# Substitutions in a nanobody against a streptococcal helix-turn-helix protein

The target is a helix-turn-helix domain-containing protein from Streptococcus.

Target sequence: MCKHKIIDSIKKFDRKLAIIGDILRSKRLELSLEKRSREFFLEDRISKGLLEESSISIETLKNIENGKTMPTLSTLKVLSVALEVDFHELIDKIYEYI

Starting nanobody, numbered sequentially along the chain: QVQLVESGGGSAQPGGSLRLSCAVSGSISELNYMGWFRQAPGKQRELVARISGITGIKNYADSVKGRFTISRDNGWNTVYLQSNSLKPEDSAVYYCNVGDFGGEFVDDDDYWGQGTQVTVSS

In silico complex, binder last:
């Protein structure tokens, strides 16, 4: 009963995906926003014009940060603006893990 | 079952240092994050520092950057918070936290310690 997180239906782990997700999460956490949640991040970025409404769902961001899915190039471009990082620098940071 | 025991809290003068330790009993994996949260009276529990088990990437609250350092001793299942240049604003109960990859909020199914008080004199 106490180990529900371990037996969740999405158990696949990919070390390269986990590293990419960790890099993106770290960039979000470094933004020094009033709150550190993904929900607040999305709301804040939308309100400041750095993210279009409905361009990324909270579940998509969660899955990427948790290493469950590989972000598409279009998603990385959207995220680079939201995270206030240069897209080419972001690609350079994750290049070894693609 | 994972259990966490914090130690190293106490009183300090402004500019002083404390080293907080969190002993983790049980098995944890490289997929886990380990971290420190703190809660001052009347405030919500906030992230102070965390370290990824898989990448070693560290994240800090702005208020502690350059003063606090998180580290992990893999041989002893222990996470540390070296807290330098302490300020009265750092006074709070500090909680050790261990979660699976991605846990960053208080109400996740993470493991928490009992908390250790840090008091910095004004």
């Amino acid at each position: 009963m106490c180990k529900h997180k371990i037996i969740d239906s999405i158990k696949k782990f990919d070390r390269k995906l986990a590293i990419i997700g960790d890099i993106l999460r770290s960039k979000r956490l470094e933004l020094s926003l009033e709150k550190r949640s993904r929900e607040f991040f999305l709301e804040d970025r939308i309100s400041k014009g750095l993210l279009e409404e409905s361009s990324i769902s909270i579940e998509t961001l969660k899955n990427i940060e948790n290493g469950k899915t590989m972000p598409t190039l279009s998603t990385l471009k959207v995220l680079s603006v939201a995270l206030e990082v240069d897209f080419h620098e972001l690609i350079d940071k994750i290049y070894e893990y693609i | 079952q994972v259990q966490l025991v914090e130690s190293g809290g106490g009183s300090a003068q402004p500019g002083g240092s404390l080293r907080l330790s969190c002993a983790v009993s049980g098995s944890i994996s490289e997929l886990n994050y380990m971290g420190w949260f703190r809660q001052a009276p009347g405030k919500q529990r906030e992230l102070v520092a965390r370290i990824s088990g898989i990448t070693g990437i560290k994240n800090y609250a702005d208020s502690v950057k350059g003063r606090f350092t998180i580290s992990r001793d893999n041989g002893w299942n222990t996470v540390y918070l070296q807290s330098n240049s302490l300020k009265p604003e750092d006074s709070a109960v500090y909680y050790c936290n261990v979660g699976d990859f991605g846990g960053e909020f208080v109400d996740d199914d993470d493991y928490w310690g009992q908390g250790t008080q840090v008091t910095v004199s004004s």

Every structure and binding outcome described here is a computed prediction, not a measurement.

## 1. N59T

Q: In the binder's CDR2, N59 hydrogen-bonds to target S26 and rests against target L29. What does N59T do?

A: Predicted affinity is lower, so the starting design remains the baseline. The mutant cannot be placed reliably on the target. Threonine may be too short to reproduce the amide's contacts.

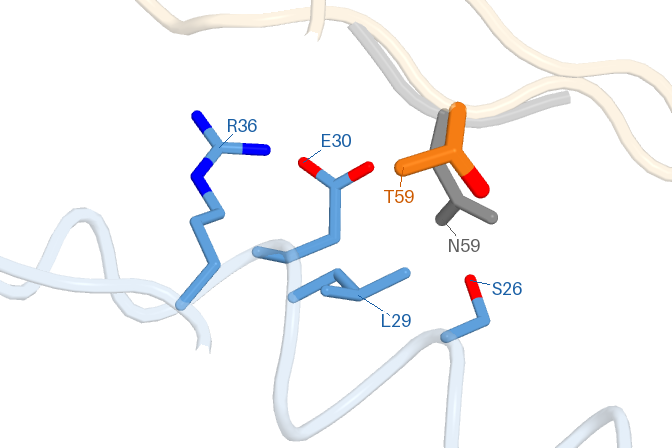
N59T overlaid on the earlier pose, with the old side chain gray, the new one orange, and target S26, L29, E30 and R36 blue. In every panel, a dashed line is a polar contact in that particular model; a bond that most other predictions lack is treated as absent in the text.

## 2. D100Y

Q: D100 in CDR3 only grazes target K5. How does D100Y fare?

A: Predicted affinity is about the same, and the baseline stays. The binder shifts, and tyrosine finds no lasting partner, suggesting that little is given up or gained.

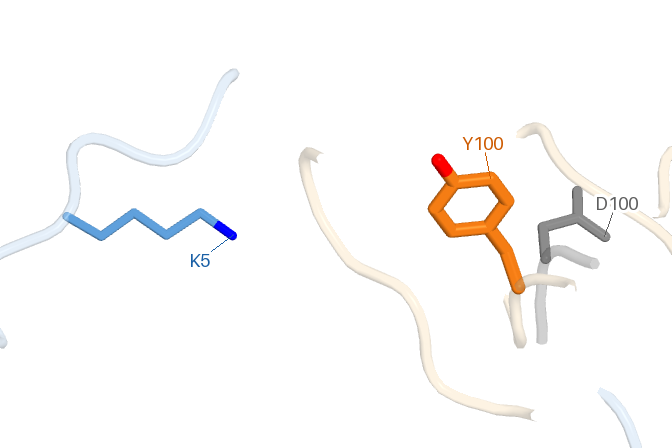
D100Y with target K5.

## 3. E104F

Q: E104 in CDR3 forms salt bridges with target R25, R28 and R38, though it also lies near the target's like-charged E65. What follows from E104F?

A: The substitution is computed to be unfavorable and is dropped. No dependable pose emerges. Attraction to the arginines probably outweighs any repulsion from E65.

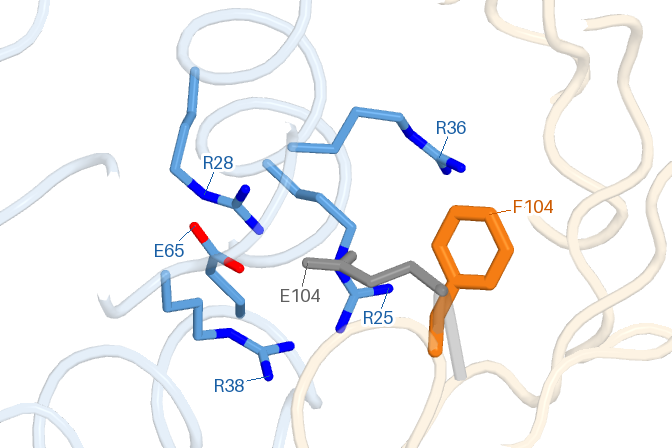
E104F with target R25, R28, R36, R38 and E65.

## 4. S52N

Q: S52 in CDR2 hydrogen-bonds to target D22. How does S52N compare?

A: It brings a predicted loss, so serine stays. The mutant's placement is uncertain, but the larger amide may not fit where a small hydroxyl meets the carboxylate.

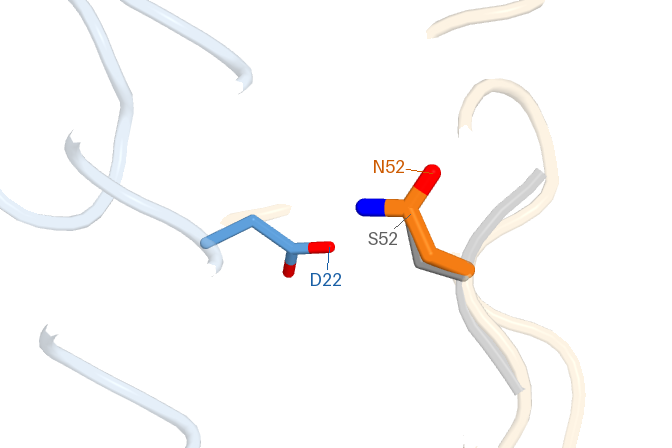
S52N overlaid on the earlier pose, with target D22.

## 5. I57F

Q: I57 in CDR2 lies against I23 and S26 on a target helix. What is the effect of I57F?

A: The mutant has lower predicted affinity and is set aside. Without a trustworthy pose, one can only suggest that a rigid ring fits this surface less well than isoleucine.

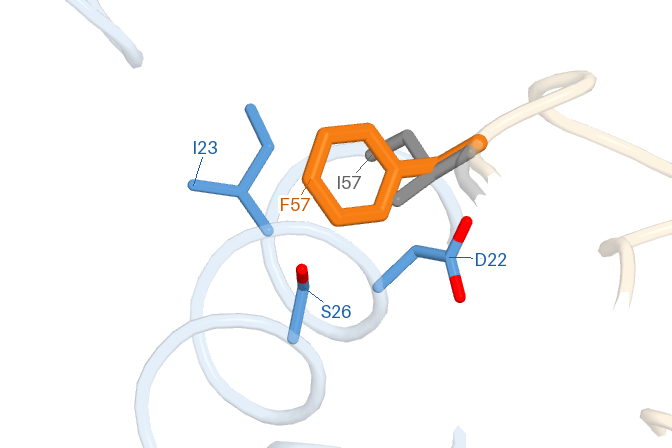
I57F overlaid on the earlier pose, with target D22, I23 and S26.

## 6. D110F

Q: D110 in CDR3 makes a salt bridge with target K5. What happens with D110F?

A: The substitution is computed to be roughly neutral and is not kept. The binder repositions, leaving F110 without a consistent contact. The salt bridge appears dispensable.

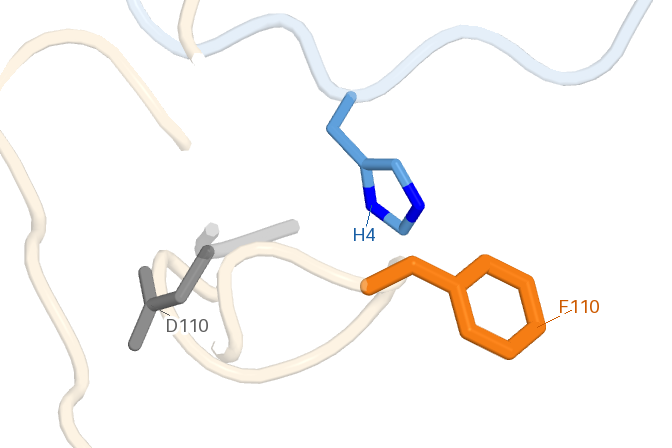
D110F with target H4, the old binder overlaid on the new pose.

## 7. V106G

Q: V106 in CDR3 has no stable contact with the target. What does V106G do?

A: It gives a large predicted gain and becomes the baseline. Glycine makes no stable contact either, but binder Y33 and I54 now press against target D22, while binder N59 loses its hydrogen bond to target S26. Glycine may allow a loop conformation that seats the binder better.

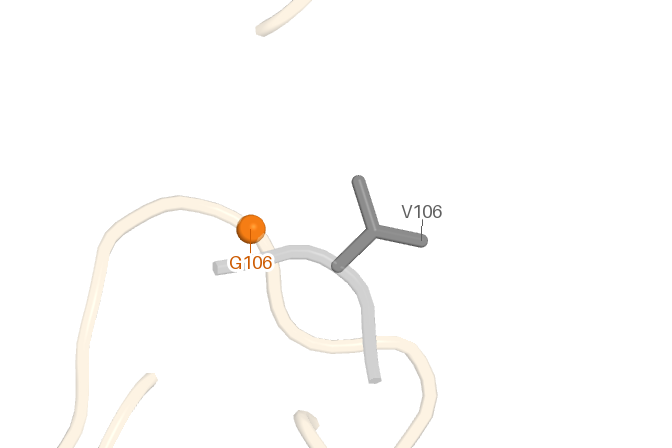
V106G, with no target residue near enough to draw.

## 8. D110E

Q: In this baseline, D110 of CDR3 has no lasting target partner. How does D110E, which lengthens the side chain by one methylene, fare?

A: Predicted affinity is far lower, so aspartate stays. E110 also lacks a partner, and the pose changes. Target D22 loses contacts with binder Y33 and F101 and pairs with binder R50, while F101 leans on target R25. The contacts do not explain what triggers this rearrangement.

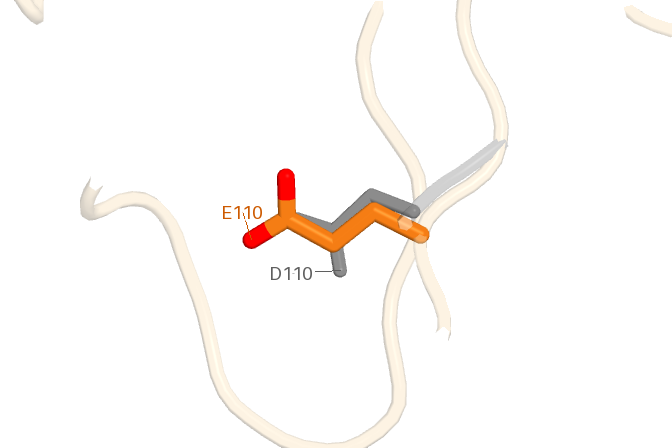
D110E, the old binder overlaid on the new pose, with no target residue in range.

## 9. F101W

Q: F101 in CDR3 sits against target A18, D22 and N66, and its backbone hydrogen-bonds to target R25. What follows from F101W?

A: The result is a predicted loss, leaving the baseline unchanged. Tryptophan keeps the same packing partners and hydrogen-bonds to the backbone of target N66, but binder Y33 loses its packing against target D22. The bigger ring may disturb neighboring contacts.

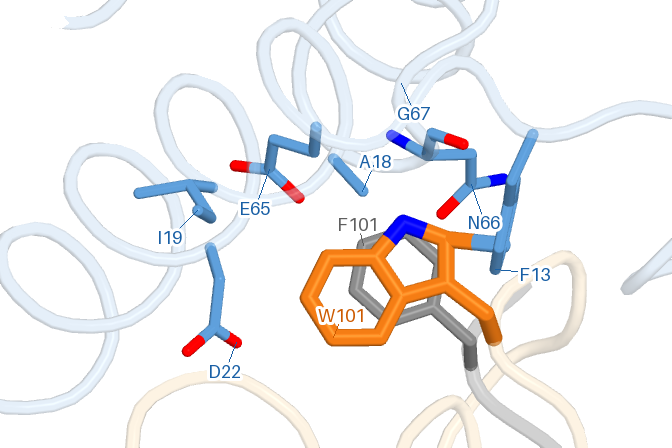
F101W with target residues including F13, A18, D22 and N66.

## 10. G103S

Q: G103 in CDR3 makes no consistent target contact. What is the effect of G103S?

A: Predicted affinity is higher, and G103S joins V106G in the baseline. Serine has no stable target partner itself. Binder R50 gains a salt bridge with target D22, while binder Y33 releases D22 and its hydrogen bond to target R25. The benefit is probably indirect, through loop shape.

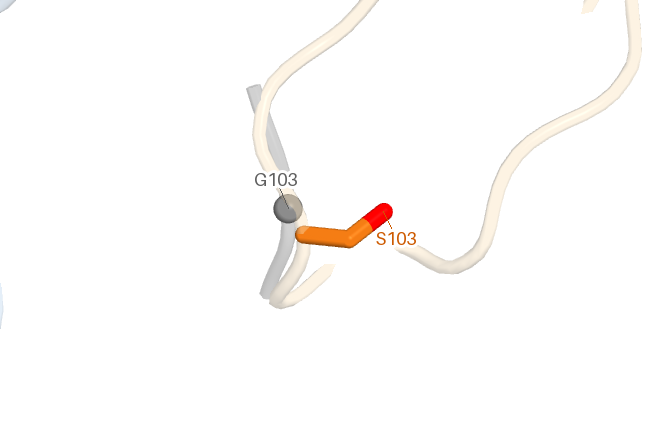
G103S, with no target residue near enough to draw.

## 11. R50E

Q: R50 in CDR2 now pairs with target D22 and touches target L29. What does the charge reversal R50E do?

A: It is computed to be strongly unfavorable, so arginine stays. In a shifted pose, E50 pairs with target R25, and binder Y33 regains contacts with target D22 and R25. However, binder I54 leaves D22, and binder N59 loses hydrogen bonds to target E30 and the S26 backbone. Repulsion from D22 plausibly displaces CDR2.

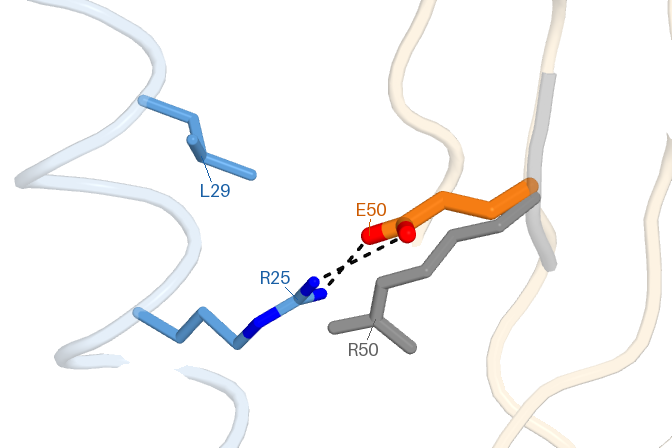
R50E with target R25 and L29, the old binder overlaid on the new pose.

## 12. G106S

Q: G106 in CDR3 just brushes target R36. How does G106S compare?

A: A large predicted loss keeps glycine in place. Serine finds no lasting contact, and the binder moves, separating its I54 from target D22 and its K65 from target E30. Since valine and serine both trail glycine, the loop may need backbone angles that disfavor a side chain.

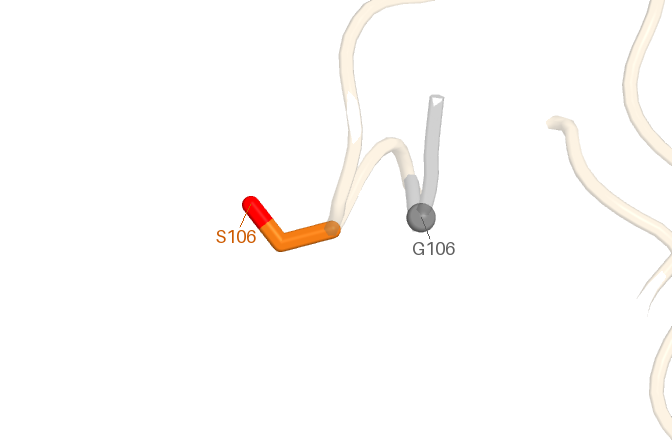
G106S, the old binder overlaid on the new pose, with no target residue in range.

## 13. F101D

Q: F101 in CDR3 now nestles among target F13, A18, D22 and N66, its backbone still bonded to target R25. What happens with F101D?

A: Predicted affinity is much lower, and the mutant is discarded. Aspartate only skims target R25 and R28. The altered pose adds contacts through binder Y33 and Y60 but breaks the hydrogen bond from binder G102 to target N66. In this baseline, the site seems to prefer a moderately sized ring to a larger one or an acid.

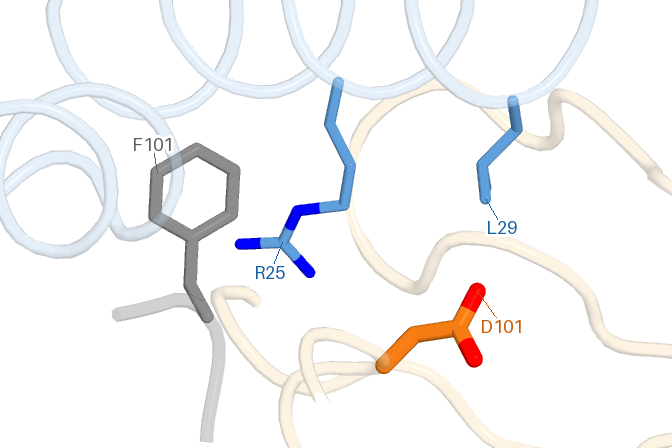
F101D with target R25 and L29, the old binder overlaid on the new pose.

## 14. I54F

Q: I54 in CDR2 fits against target F13, I19 and D22. How does I54F fare?

A: The predicted loss is large, and isoleucine stays. No reliable binding arrangement is found. The ring may be too bulky for this partly hydrophobic patch.

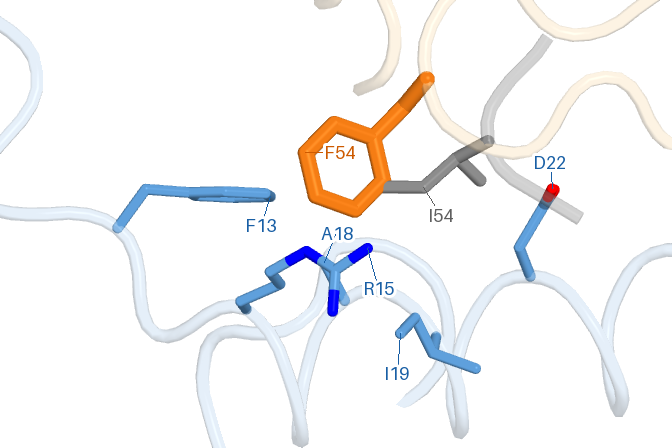
I54F with target F13, R15, A18, I19 and D22.

## 15. Y33I

Q: Y33 in CDR1 no longer has a stable target contact. What follows from Y33I?

A: The substitution is computed to be favorable and enters the baseline. I33 rests against target R25 in a new pose. Binder D62 forms a salt bridge with target R36, and binder D100 pairs with target R38 and hydrogen-bonds to target N66. Binder L47, I54 and F101 lose packing against target R36, D22 and A18, respectively. The smaller side chain may let the binder settle where its charges are better matched.

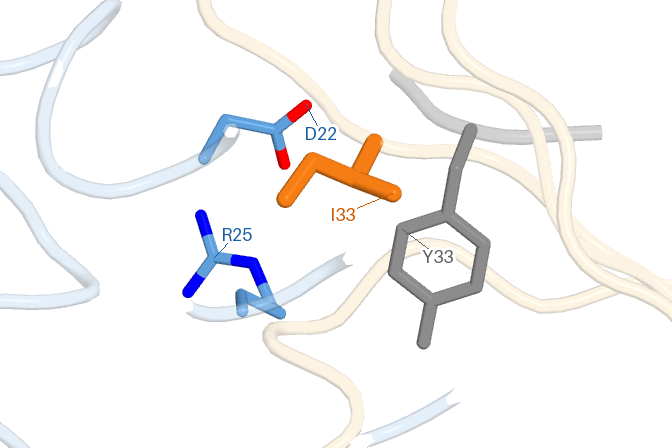
Y33I with target D22 and R25.

## 16. S29R

Q: S29 in CDR1 lacks a consistent target partner. What does S29R do?

A: Predicted affinity is essentially unchanged, and the baseline stands. The pose shifts and binder I54 reaches target A18, but arginine makes no lasting contact, which may be why it adds nothing.

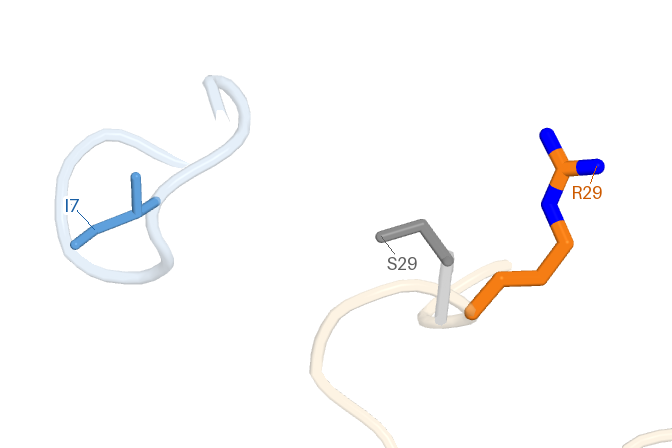
S29R with target I7.

## 17. K58A

Q: K58 in CDR2 does not steadily engage the target. What is the effect of K58A?

A: There is no clear predicted gain or loss, so lysine stays. Alanine does not engage it either, suggesting that this side chain matters little to the interface.

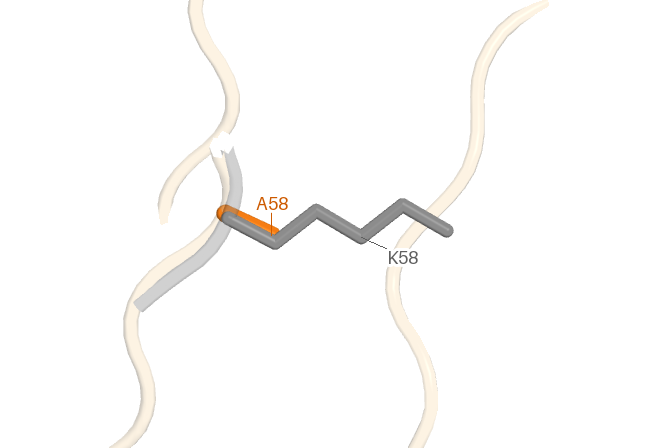
K58A, with no target residue near enough to draw.

## 18. N32L

Q: N32 in CDR1 lightly touches target I7. How does N32L compare?

A: The mutant has far lower predicted affinity and is dropped. Leucine finds no stable partner, and the binder moves. Its F101 regains target A18, D22 and R25, but its I33 leaves R25, and its D62 and D100 lose their salt bridges. Asparagine may support the CDR1 shape behind the baseline pose.

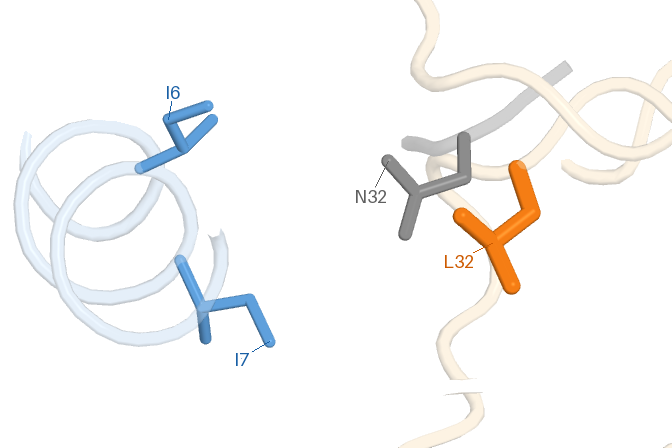
N32L with target I6 and I7.

## What this target wants from a binder

The best design overall is Y33I/G103S/V106G, with far higher predicted affinity than the start and a confidently modelled interface.

Final sequence: QVQLVESGGGSAQPGGSLRLSCAVSGSISELNIMGWFRQAPGKQRELVARISGITGIKNYADSVKGRFTISRDNGWNTVYLQSNSLKPEDSAVYYCNVGDFGSEFGDDDDYWGQGTQVTVSS

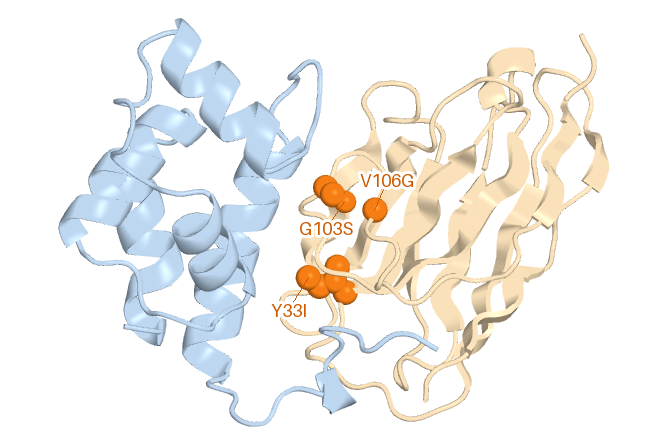
The final complex, with the target pale blue, the binder pale orange, and Y33I/G103S/V106G as orange spheres.

The predictions favor a CDR2 closely fitted to the target helix around D22. That aspartate takes a positive charge from binder R50 and small hydroxyl groups from S52 and T55. Aliphatic I54 and I57 cover target F13, I19 and I23, while the amide of binder N59 bonds to target E30 and the S26 backbone.

Around this core, the favored design matches charges: binder E30, D62 and D100 meet target R15, R36 and R38, respectively, and binder K65 meets target E30. A compact hydrophobic residue at binder position 33 suits target R25. In CDR3, the predictions prefer serine at 103 and glycine at 106, apparently for loop shape.

They disfavor phenylalanine at binder positions 54, 57 and 104, an acid at 50 or 101, and tryptophan at 101, although the final pose uses F101 mainly through its backbone. They also argue for keeping S52 and N59, and against N32L and D110E: even a residue with little target contact can change the modelled pose of the whole binder.